# Substitutions in a minibinder against a bacterial ceramidase domain

The starting design was a 65-residue minibinder, modelled with one strand paired against a strand of its target, a bacterial neutral/alkaline non-lysosomal ceramidase C-terminal domain-containing protein.

Target sequence: MFDDVPPGQHFGDVLTQPDATRSAGSSVRAVFRGGHPKNDFRTMGTFVKVQRQVGSSWVDVLDDHDWDTAYVWSREGVSYSRCTMERRIRRGTPASTYRLVQQGNWKNGWNGKVSAHTGTSRAFQVR

Starting binder sequence: RPIDWDLMHAWVRVGGRWRYFEFNLATQTSREIDLEAADEVGYRSHPRIELVFDEAAGAFRAVPR

The predicted pose of the binder on its target:
């Protein structure tokens, strides 16, 4: 199984950006261009992180090793992959600026190599 | 399409081959997934539960971390 993307797209592209503002107690969702689970899951690791803005830097504050994160792969058409992250924002989450980072893998159809990709969402506010 | 928050997925390498399972947290049972036929596959991790593969049973079971 090889991975492909629609013309003009790249692995890691954000197909659906999170809403710019979310409340603690709600959820946030983003969709990324990614790879098929047969190529993506076999390299294992954290698929999704949440980063918080601290000054001019971004700090990893959460990952998908909790019950608040769902990561879902779905097929699009014949050969494309959509990777959805949905995260419940716990009540008590500090009001701040956050972003979602999706990590995945894809298999090149020309040489059979599996390569990493990263997608980074726009920043969003939690209030 | 709503996410099913009761389902976890886990995978294991057995005999040089990756095998993929859906685990239902409510029923505490697992079912092997044919990834090539699937149109959707989810992943979720629990902070206090680890899924471990029981080779004798051919299935995952949940254990405390």
């Amino acid at each position: 199984m090889f991975d492909d993307v629609p013309p003009g797209q790249h692995f890691g592209d954000v197909l659906t950006q999170p809403d710019a503002t979310r409340s603690a107690g709600s959820s946030v969702r983003a969709v990324f261009r990614g790879g098929h689970p047969k190529n993506d899951f076999r390299t294992m690791g954290t698929f999704v992180k949440v980063q918080r803005q601290v000054g001019s830097s971004w700090v990893d504050v959460l990952d998908d090793h909790d019950w608040d994160t769902a990561y879902v792969w779905s097929r699009e058409g014949v050969s494309y992959s959509r990777c959805t992250m949905e995260r419940r924002i716990r009540r008590g989450t500090p009001a701040s600026t956050y972003r979602l980072v999706q990590q995945g893998n894809w298999k090149n159809g020309w040489n059979g190599k599996v390569s990493a990709h990263t997608g980074t969402s726009r920043a969003f506010q939690v209030r | 399409r709503p996410i099913d928050w009761d389902l976890m997925h886990a995978w294991v390498r057995v005999g040089g081959r990756w095998r993929y399972f859906e685990f239902n947290l409510a029923t505490q049972t697992s079912r092997e997934i044919d990834l090539e036929a699937a149109d959707e596959v989810g992943y979720r991790s629990h902070p206090r539960i680890e899924l471990v593969f029981d080779e004798a049973a051919g299935a995952f079971r949940a254990v405390p971390r």

Binder V41 and Y43 formed backbone hydrogen bonds with target W73 and Y71. The loop entering this binder strand met target K38 and R75, while the loop leaving it lay against target W67. Binder I3 and W5 covered a patch around target A70 and E86.

All structures and binding effects here were computed, and none was measured. Each round made substitutions in the working design, the best binder up to that point.

## Round 1: E40→P and Y43→R

The prediction for E40→P with Y43→R was a large loss of binding. Binder E40 had rested against target V72, and Y43 against target F47, D64 and Y71, but the variant could not be placed reliably. Proline lacks a backbone NH and suits strands poorly, while arginine puts a charge in aromatic surroundings, so either could have been responsible.

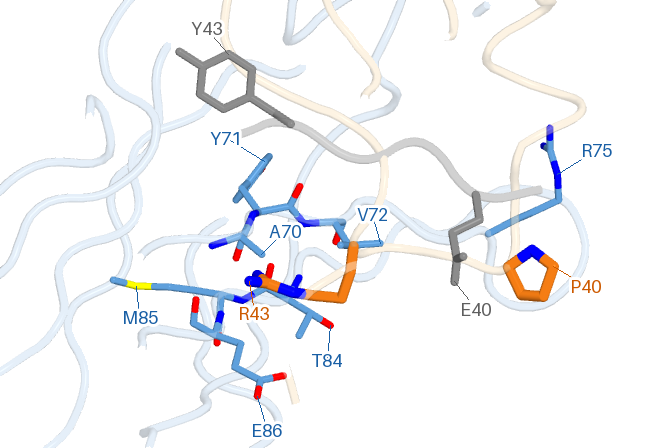
Y43→R and E40→P overlaid on the earlier pose near target Y71, V72 and R75, with old side chains gray, new ones orange and target residues blue. The close-ups each come from a single predicted structure, whose polar contacts are dashed; a bond that most other predictions lack is treated as absent in the text.

## Round 2: D39→N

For D39→N, the model expected binding to hold. The salt bridge from binder position 39 to target R75 became a neutral hydrogen bond, and their backbone pairing survived. The charge appeared dispensable, but with no gain D39 stayed.

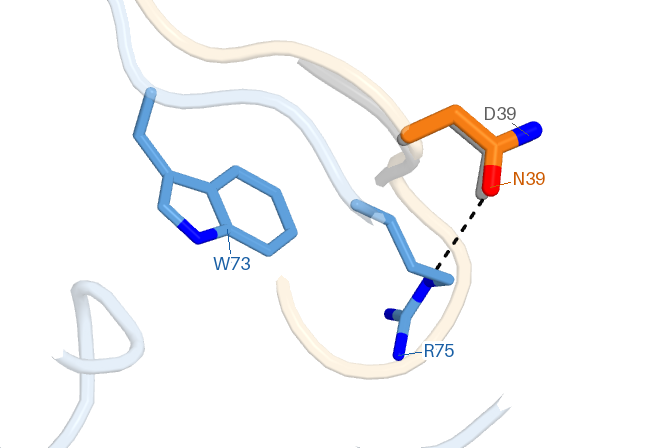
D39→N beside target W73 and R75.

## Round 3: Y43→L and P47→H

Given Y43→L and P47→H, predicted binding was greatly diminished. No dependable pose emerged. Leucine removed the binder ring that had met target F47 and Y71, and histidine replaced a rigid proline lying against target D66 and W67. Their separate costs could not be determined.

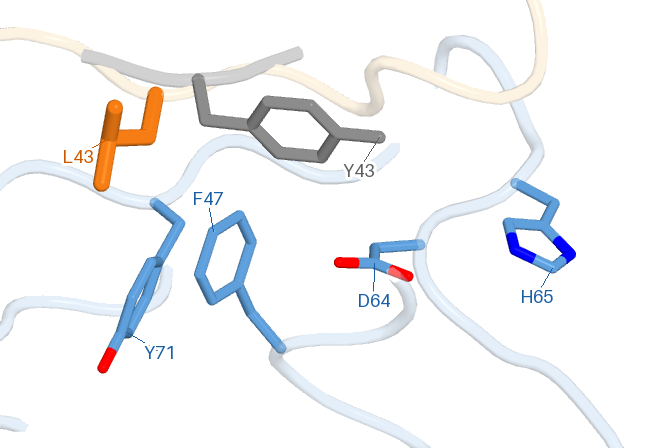
Y43→L among target F47, D64, H65 and Y71.

## Round 4: E40→K and P47→A

Together, E40→K and P47→A severely compromised predicted affinity. The binder's placement was again uncertain. Lysine reversed a charge near target V72, not far from R75, while alanine offered target W67 less surface and may have loosened the binder loop.

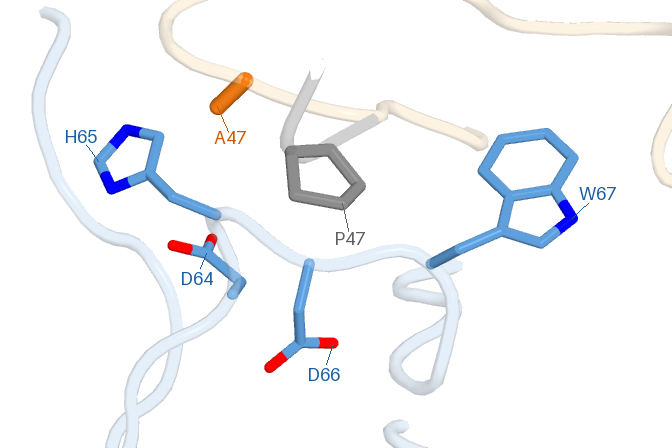
P47→A overlaid on the earlier pose, with target D64, H65, D66 and W67.

## Round 5: W11→M and R44→F

On the computed evidence, W11→M with R44→F was a loss for binding. Binder M11 still reached target F41 but, unlike tryptophan, missed target M44. Binder V41 also lost touch with target F41. Phenylalanine at binder position 44 kept arginine's contacts with target W67 and A70, so reduced cover around target F41 was one possible cause.

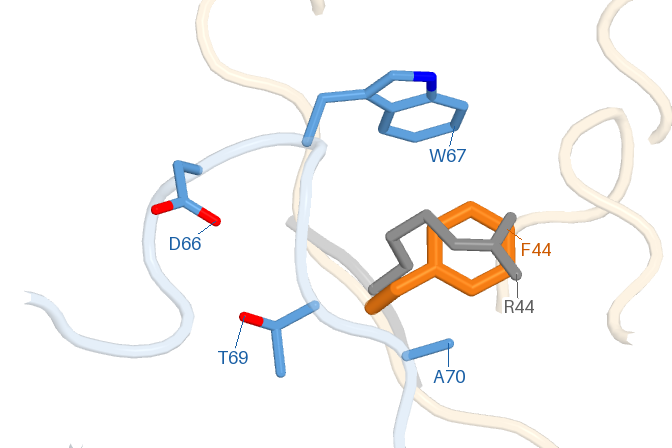
R44→F near target D66, W67, T69 and A70.

## Round 6: V41→I

The V41→I variant was predicted to be on par with the working design. Isoleucine, another β-branched residue suited to strands, retained the contacts with target P37, F41 and W73 and the backbone pairing. Its extra carbon brought no clear benefit, and valine stayed.

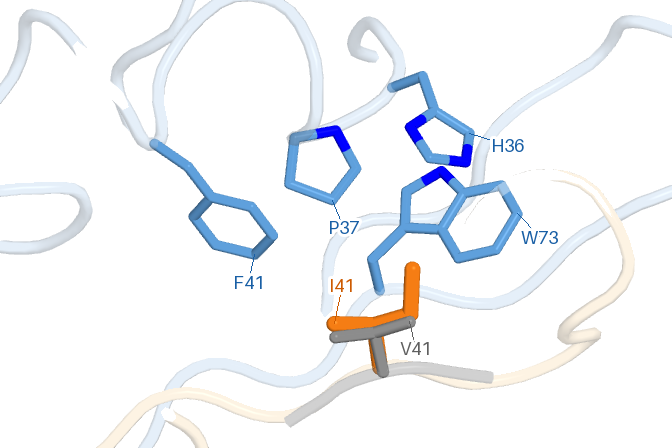
V41→I against target H36, P37, F41 and W73.

## Round 7: E36→D

The prediction for E36→D was a gain in binding. Aspartate preserved the salt bridge to target K38 and also nestled against that residue, although a backbone hydrogen bond to target R75 was absent from this model. The shorter side chain may have held the charge pair with less flexibility. D36 entered the working design.

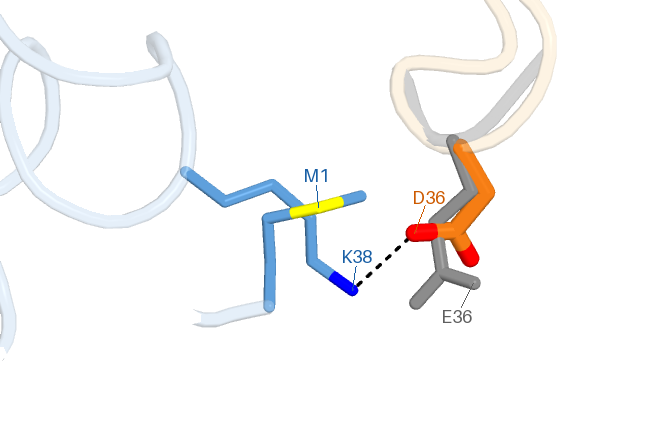
E36→D beside target M1 and K38.

## Round 8: G42→A

For G42→A, the model expected binding to fall sharply. Binder G42 had only grazed target Y71 and V72, yet adding a methyl group left no trustworthy pose. The contacts did not explain so large an effect, and glycine was retained.

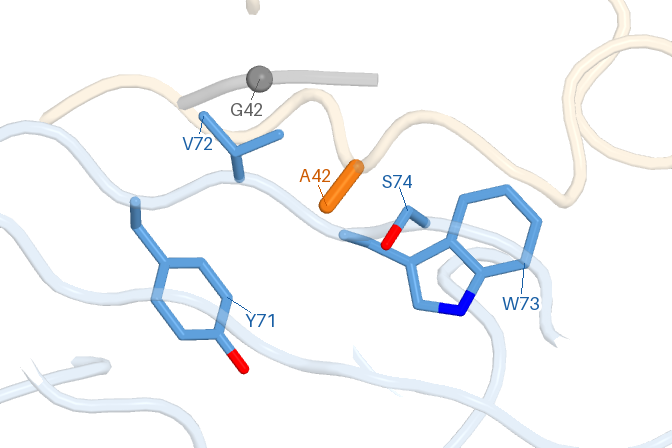
G42→A overlaid on the earlier pose, along target Y71, V72, W73 and S74.

## Round 9: Y20→F and D36→T

Given Y20→F and D36→T, expected binding was diminished. Binder F20 still met target F41. Binder T36 touched target M1 and K38 but, being neutral, could not form the salt bridge. Hydrogen bonds from binder W11 and S45 to the target backbone also disappeared, so the missing charge was only one candidate explanation.

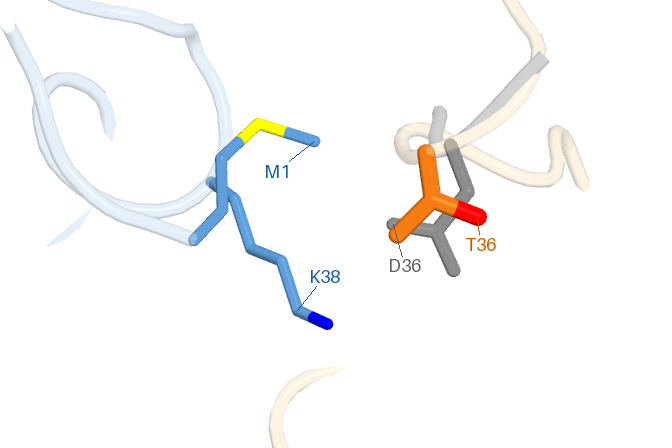
D36→T beside target M1 and K38.

## Round 10: R44→Y and S45→Q

The pair R44→Y and S45→Q weakened predicted affinity. Tyrosine removed a positive charge near target R88, but gave up arginine's hydrogen bond to the backbone of target W67. Glutamine lost serine's hydrogen bond to target H65. Both stayed against the target, suggesting that these polar bonds mattered beyond simple contact.

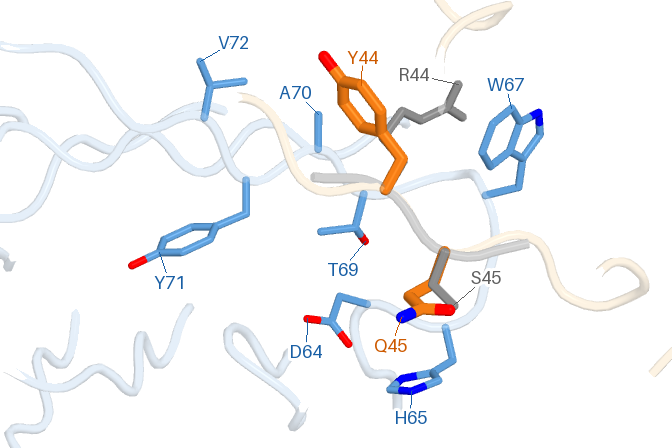
R44→Y and S45→Q near target H65, W67, T69 and A70.

## Round 11: W5→I and V41→H

As modelled, W5→I with V41→H was a heavy loss for binding. No convincing complex was found. Binder W5 had spanned target D68, T69, A70 and R88, a broad patch for isoleucine to cover. Histidine brought a polar ring to the hydrophobic site between target P37 and W73. Either change could have been disruptive.

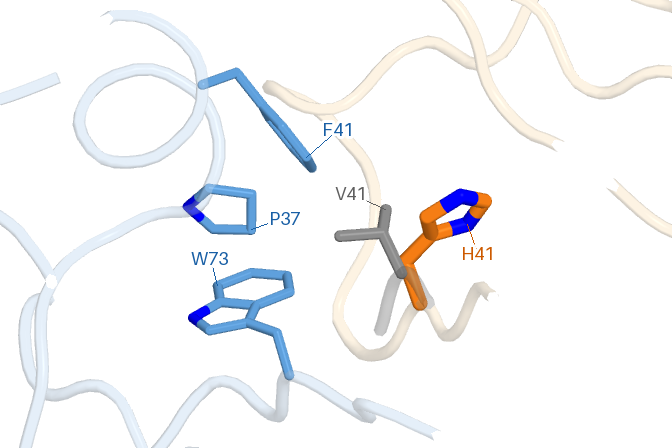
V41→H among target P37, F41 and W73.

## Round 12: H46→P and R48→D

With H46→P and R48→D, the binder was predicted to be tighter than the working design. Proline kept histidine's contact with target W67 and may have stiffened the loop. Binder R48 had made no lasting contact, whereas D48 lay against target W67 and hydrogen-bonded to it. Elsewhere, binder Y20 gained a hydrogen bond to target R42, and binder M8 left target W67. Both substitutions were carried forward, their individual contributions unresolved.

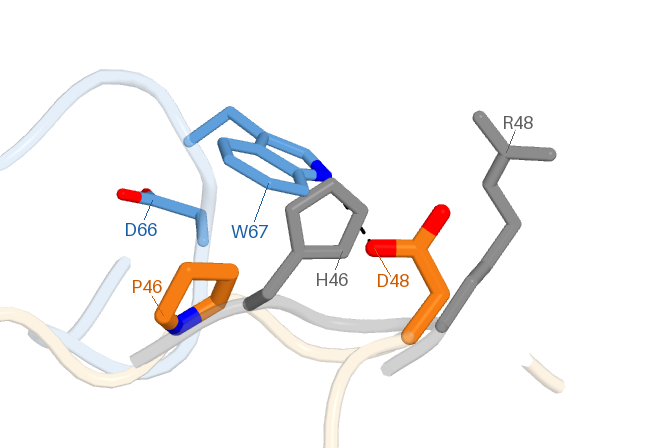
H46→P and R48→D beside target D66 and W67.

## Round 13: A38→V and G42→V

The prediction for A38→V with G42→V was a gain in binding. Binder V38 kept the backbone hydrogen bond to target R75, binder V42 settled against target V72, which glycine had only brushed, and binder Y20 reached target K38. Valine's preference for strands may have helped. Since alanine at position 42 had fared badly in an earlier background, added bulk alone was no explanation. Both valines were kept, and neither could be credited separately.

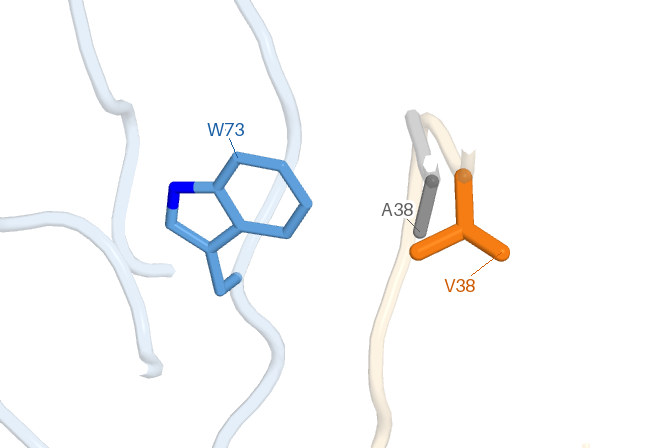
A38→V near target W73.

## Round 14: A37→V

For A37→V, the model expected binding to stay about level. Both side chains merely skimmed target R75, so the added hydrophobic surface apparently found little to cover. Binder A37 remained.

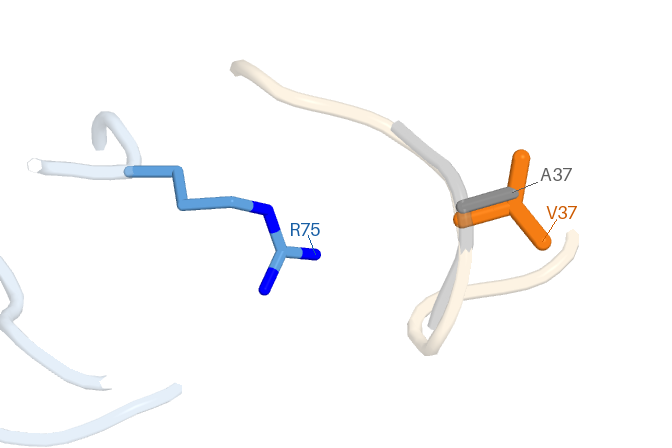
A37→V near target R75.

## Round 15: D39→P and E40→R

Given D39→P and E40→R, the model anticipated weaker binding. Binder P39 kept a backbone hydrogen bond with target R75 but lost the salt bridge, and binder R40 had only a glancing contact with target V72. Because D39→N had been tolerated, losing that bridge seemed an insufficient explanation. Proline's constraints or the changes at position 40 may have contributed.

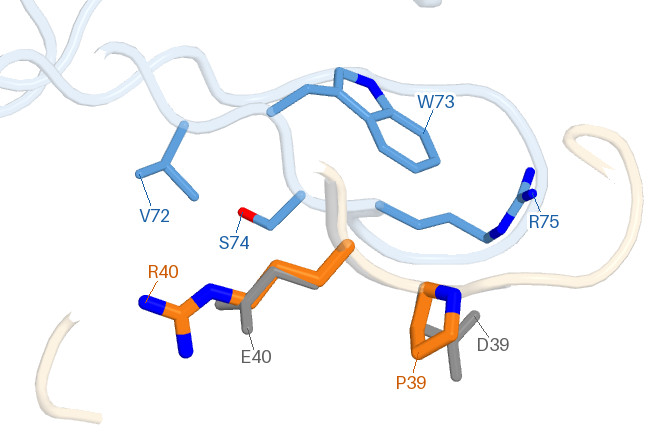
D39→P and E40→R along target V72, W73, S74 and R75.

## Round 16: Y43→F and P46→H

The combination of Y43→F and P46→H reduced predicted affinity. Binder F43 retained the contacts with target F41, F47 and Y71 and added target P37, while the restored histidine still met target W67. However, binder L35 and D36 lost backbone hydrogen bonds to target H36 and R75, respectively. The cost could have come from removing the tyrosine hydroxyl, relaxing the loop, or both.

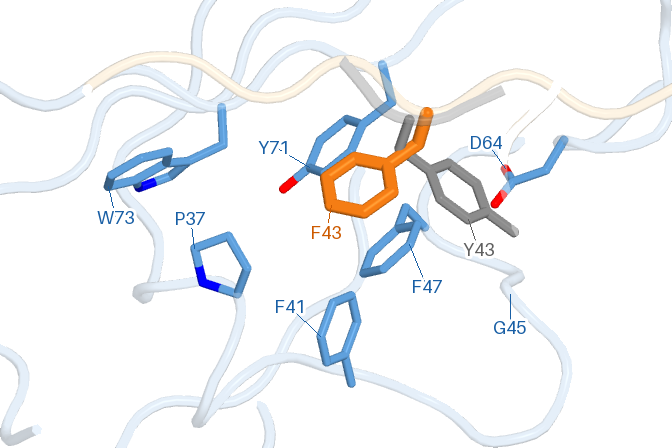
Y43→F surrounded by target P37, F41, F47, D64, Y71 and W73.

## Round 17: L35→E and P47→S

By the model's estimate, L35→E with P47→S was a major loss for binding. Binder E35 gained a salt bridge to target K38 but abandoned leucine's contacts with target H36 and P37. Binder S47 kept only target H65, losing D66 and W67, and binder S45 lost its backbone pairing with target D66. The new charge pair apparently could not offset the losses at both ends of the strand.

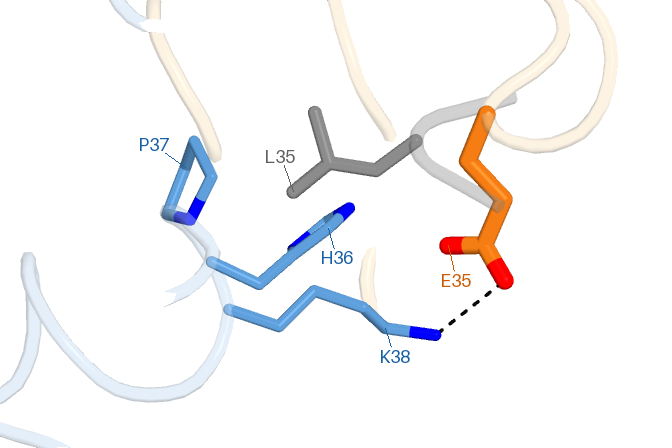
L35→E beside target H36, P37 and K38.

## Round 18: I3→K and V42→L

The variant carrying I3→K and V42→L was predicted to bind far more loosely than the working design. Binder I3 had covered target A70, V72 and E86, whereas lysine found no stable partner despite the acidic E86. Binder L42, longer and without β-branching, only brushed target V72. Both changes thinned the hydrophobic cover over V72, a plausible shared cause.

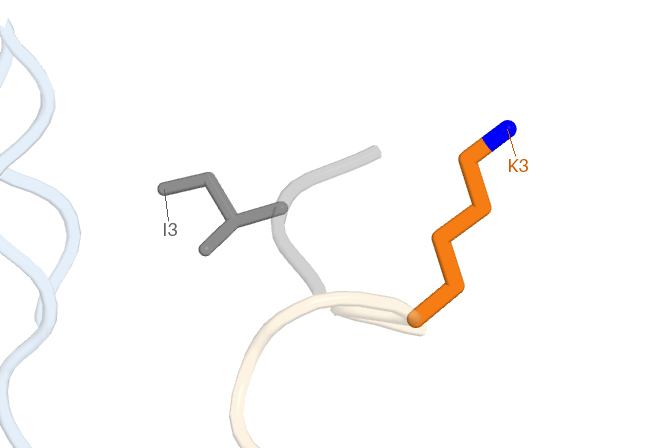
I3→K with the old binder overlaid on the new pose, and no target residue near enough to be drawn.

## The final design

The best design overall came from round 13 and carried E36→D, A38→V, G42→V, H46→P and R48→D. It had a confidently modelled interface and was predicted to bind far better than the starting design.

Final binder sequence: RPIDWDLMHAWVRVGGRWRYFEFNLATQTSREIDLDAVDEVVYRSPPDIELVFDEAAGAFRAVPR

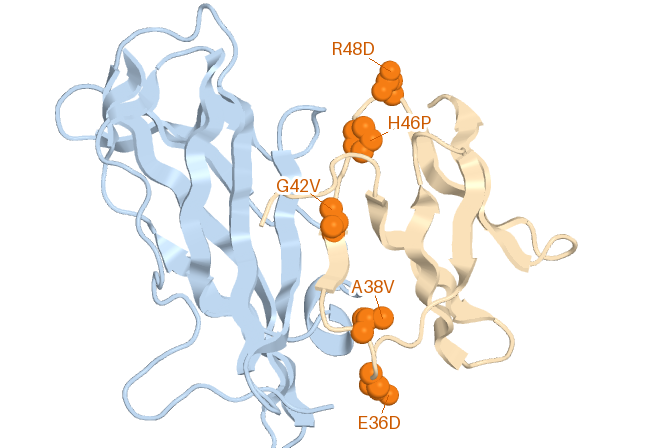
The final complex, with the target pale blue, the binder pale orange and the side chains that differ from the start as orange spheres.

## What the target wants from a binder

The predictions favored a binder strand paired with target Y71 and W73. Binder position 41 suited valine or isoleucine against target P37, F41 and W73, and position 43 suited tyrosine against target F47 and Y71. Valine at binder position 42, introduced with V38, covered target V72, but variants with alanine or leucine there fared badly.

Before the strand, the models favored hydrophobic binder L35 against target H36 and P37, and a short acid at binder position 36 for target K38. Binder position 39 accepted aspartate or asparagine opposite target R75. After the strand, they favored hydrogen bonding from binder R44 and S45, with binder P46, P47 and D48 gathered around target W67. Binder I3, W5 and W11 supplied hydrophobic cover on the flanks.

The predictions argued against replacing binder Y43 or P47, putting proline or a positive charge at binder position 40, and trading hydrophobic contacts for charged or polar groups at binder positions 3, 35 and 41. These cautions came from paired substitutions, so they were less certain for any one position.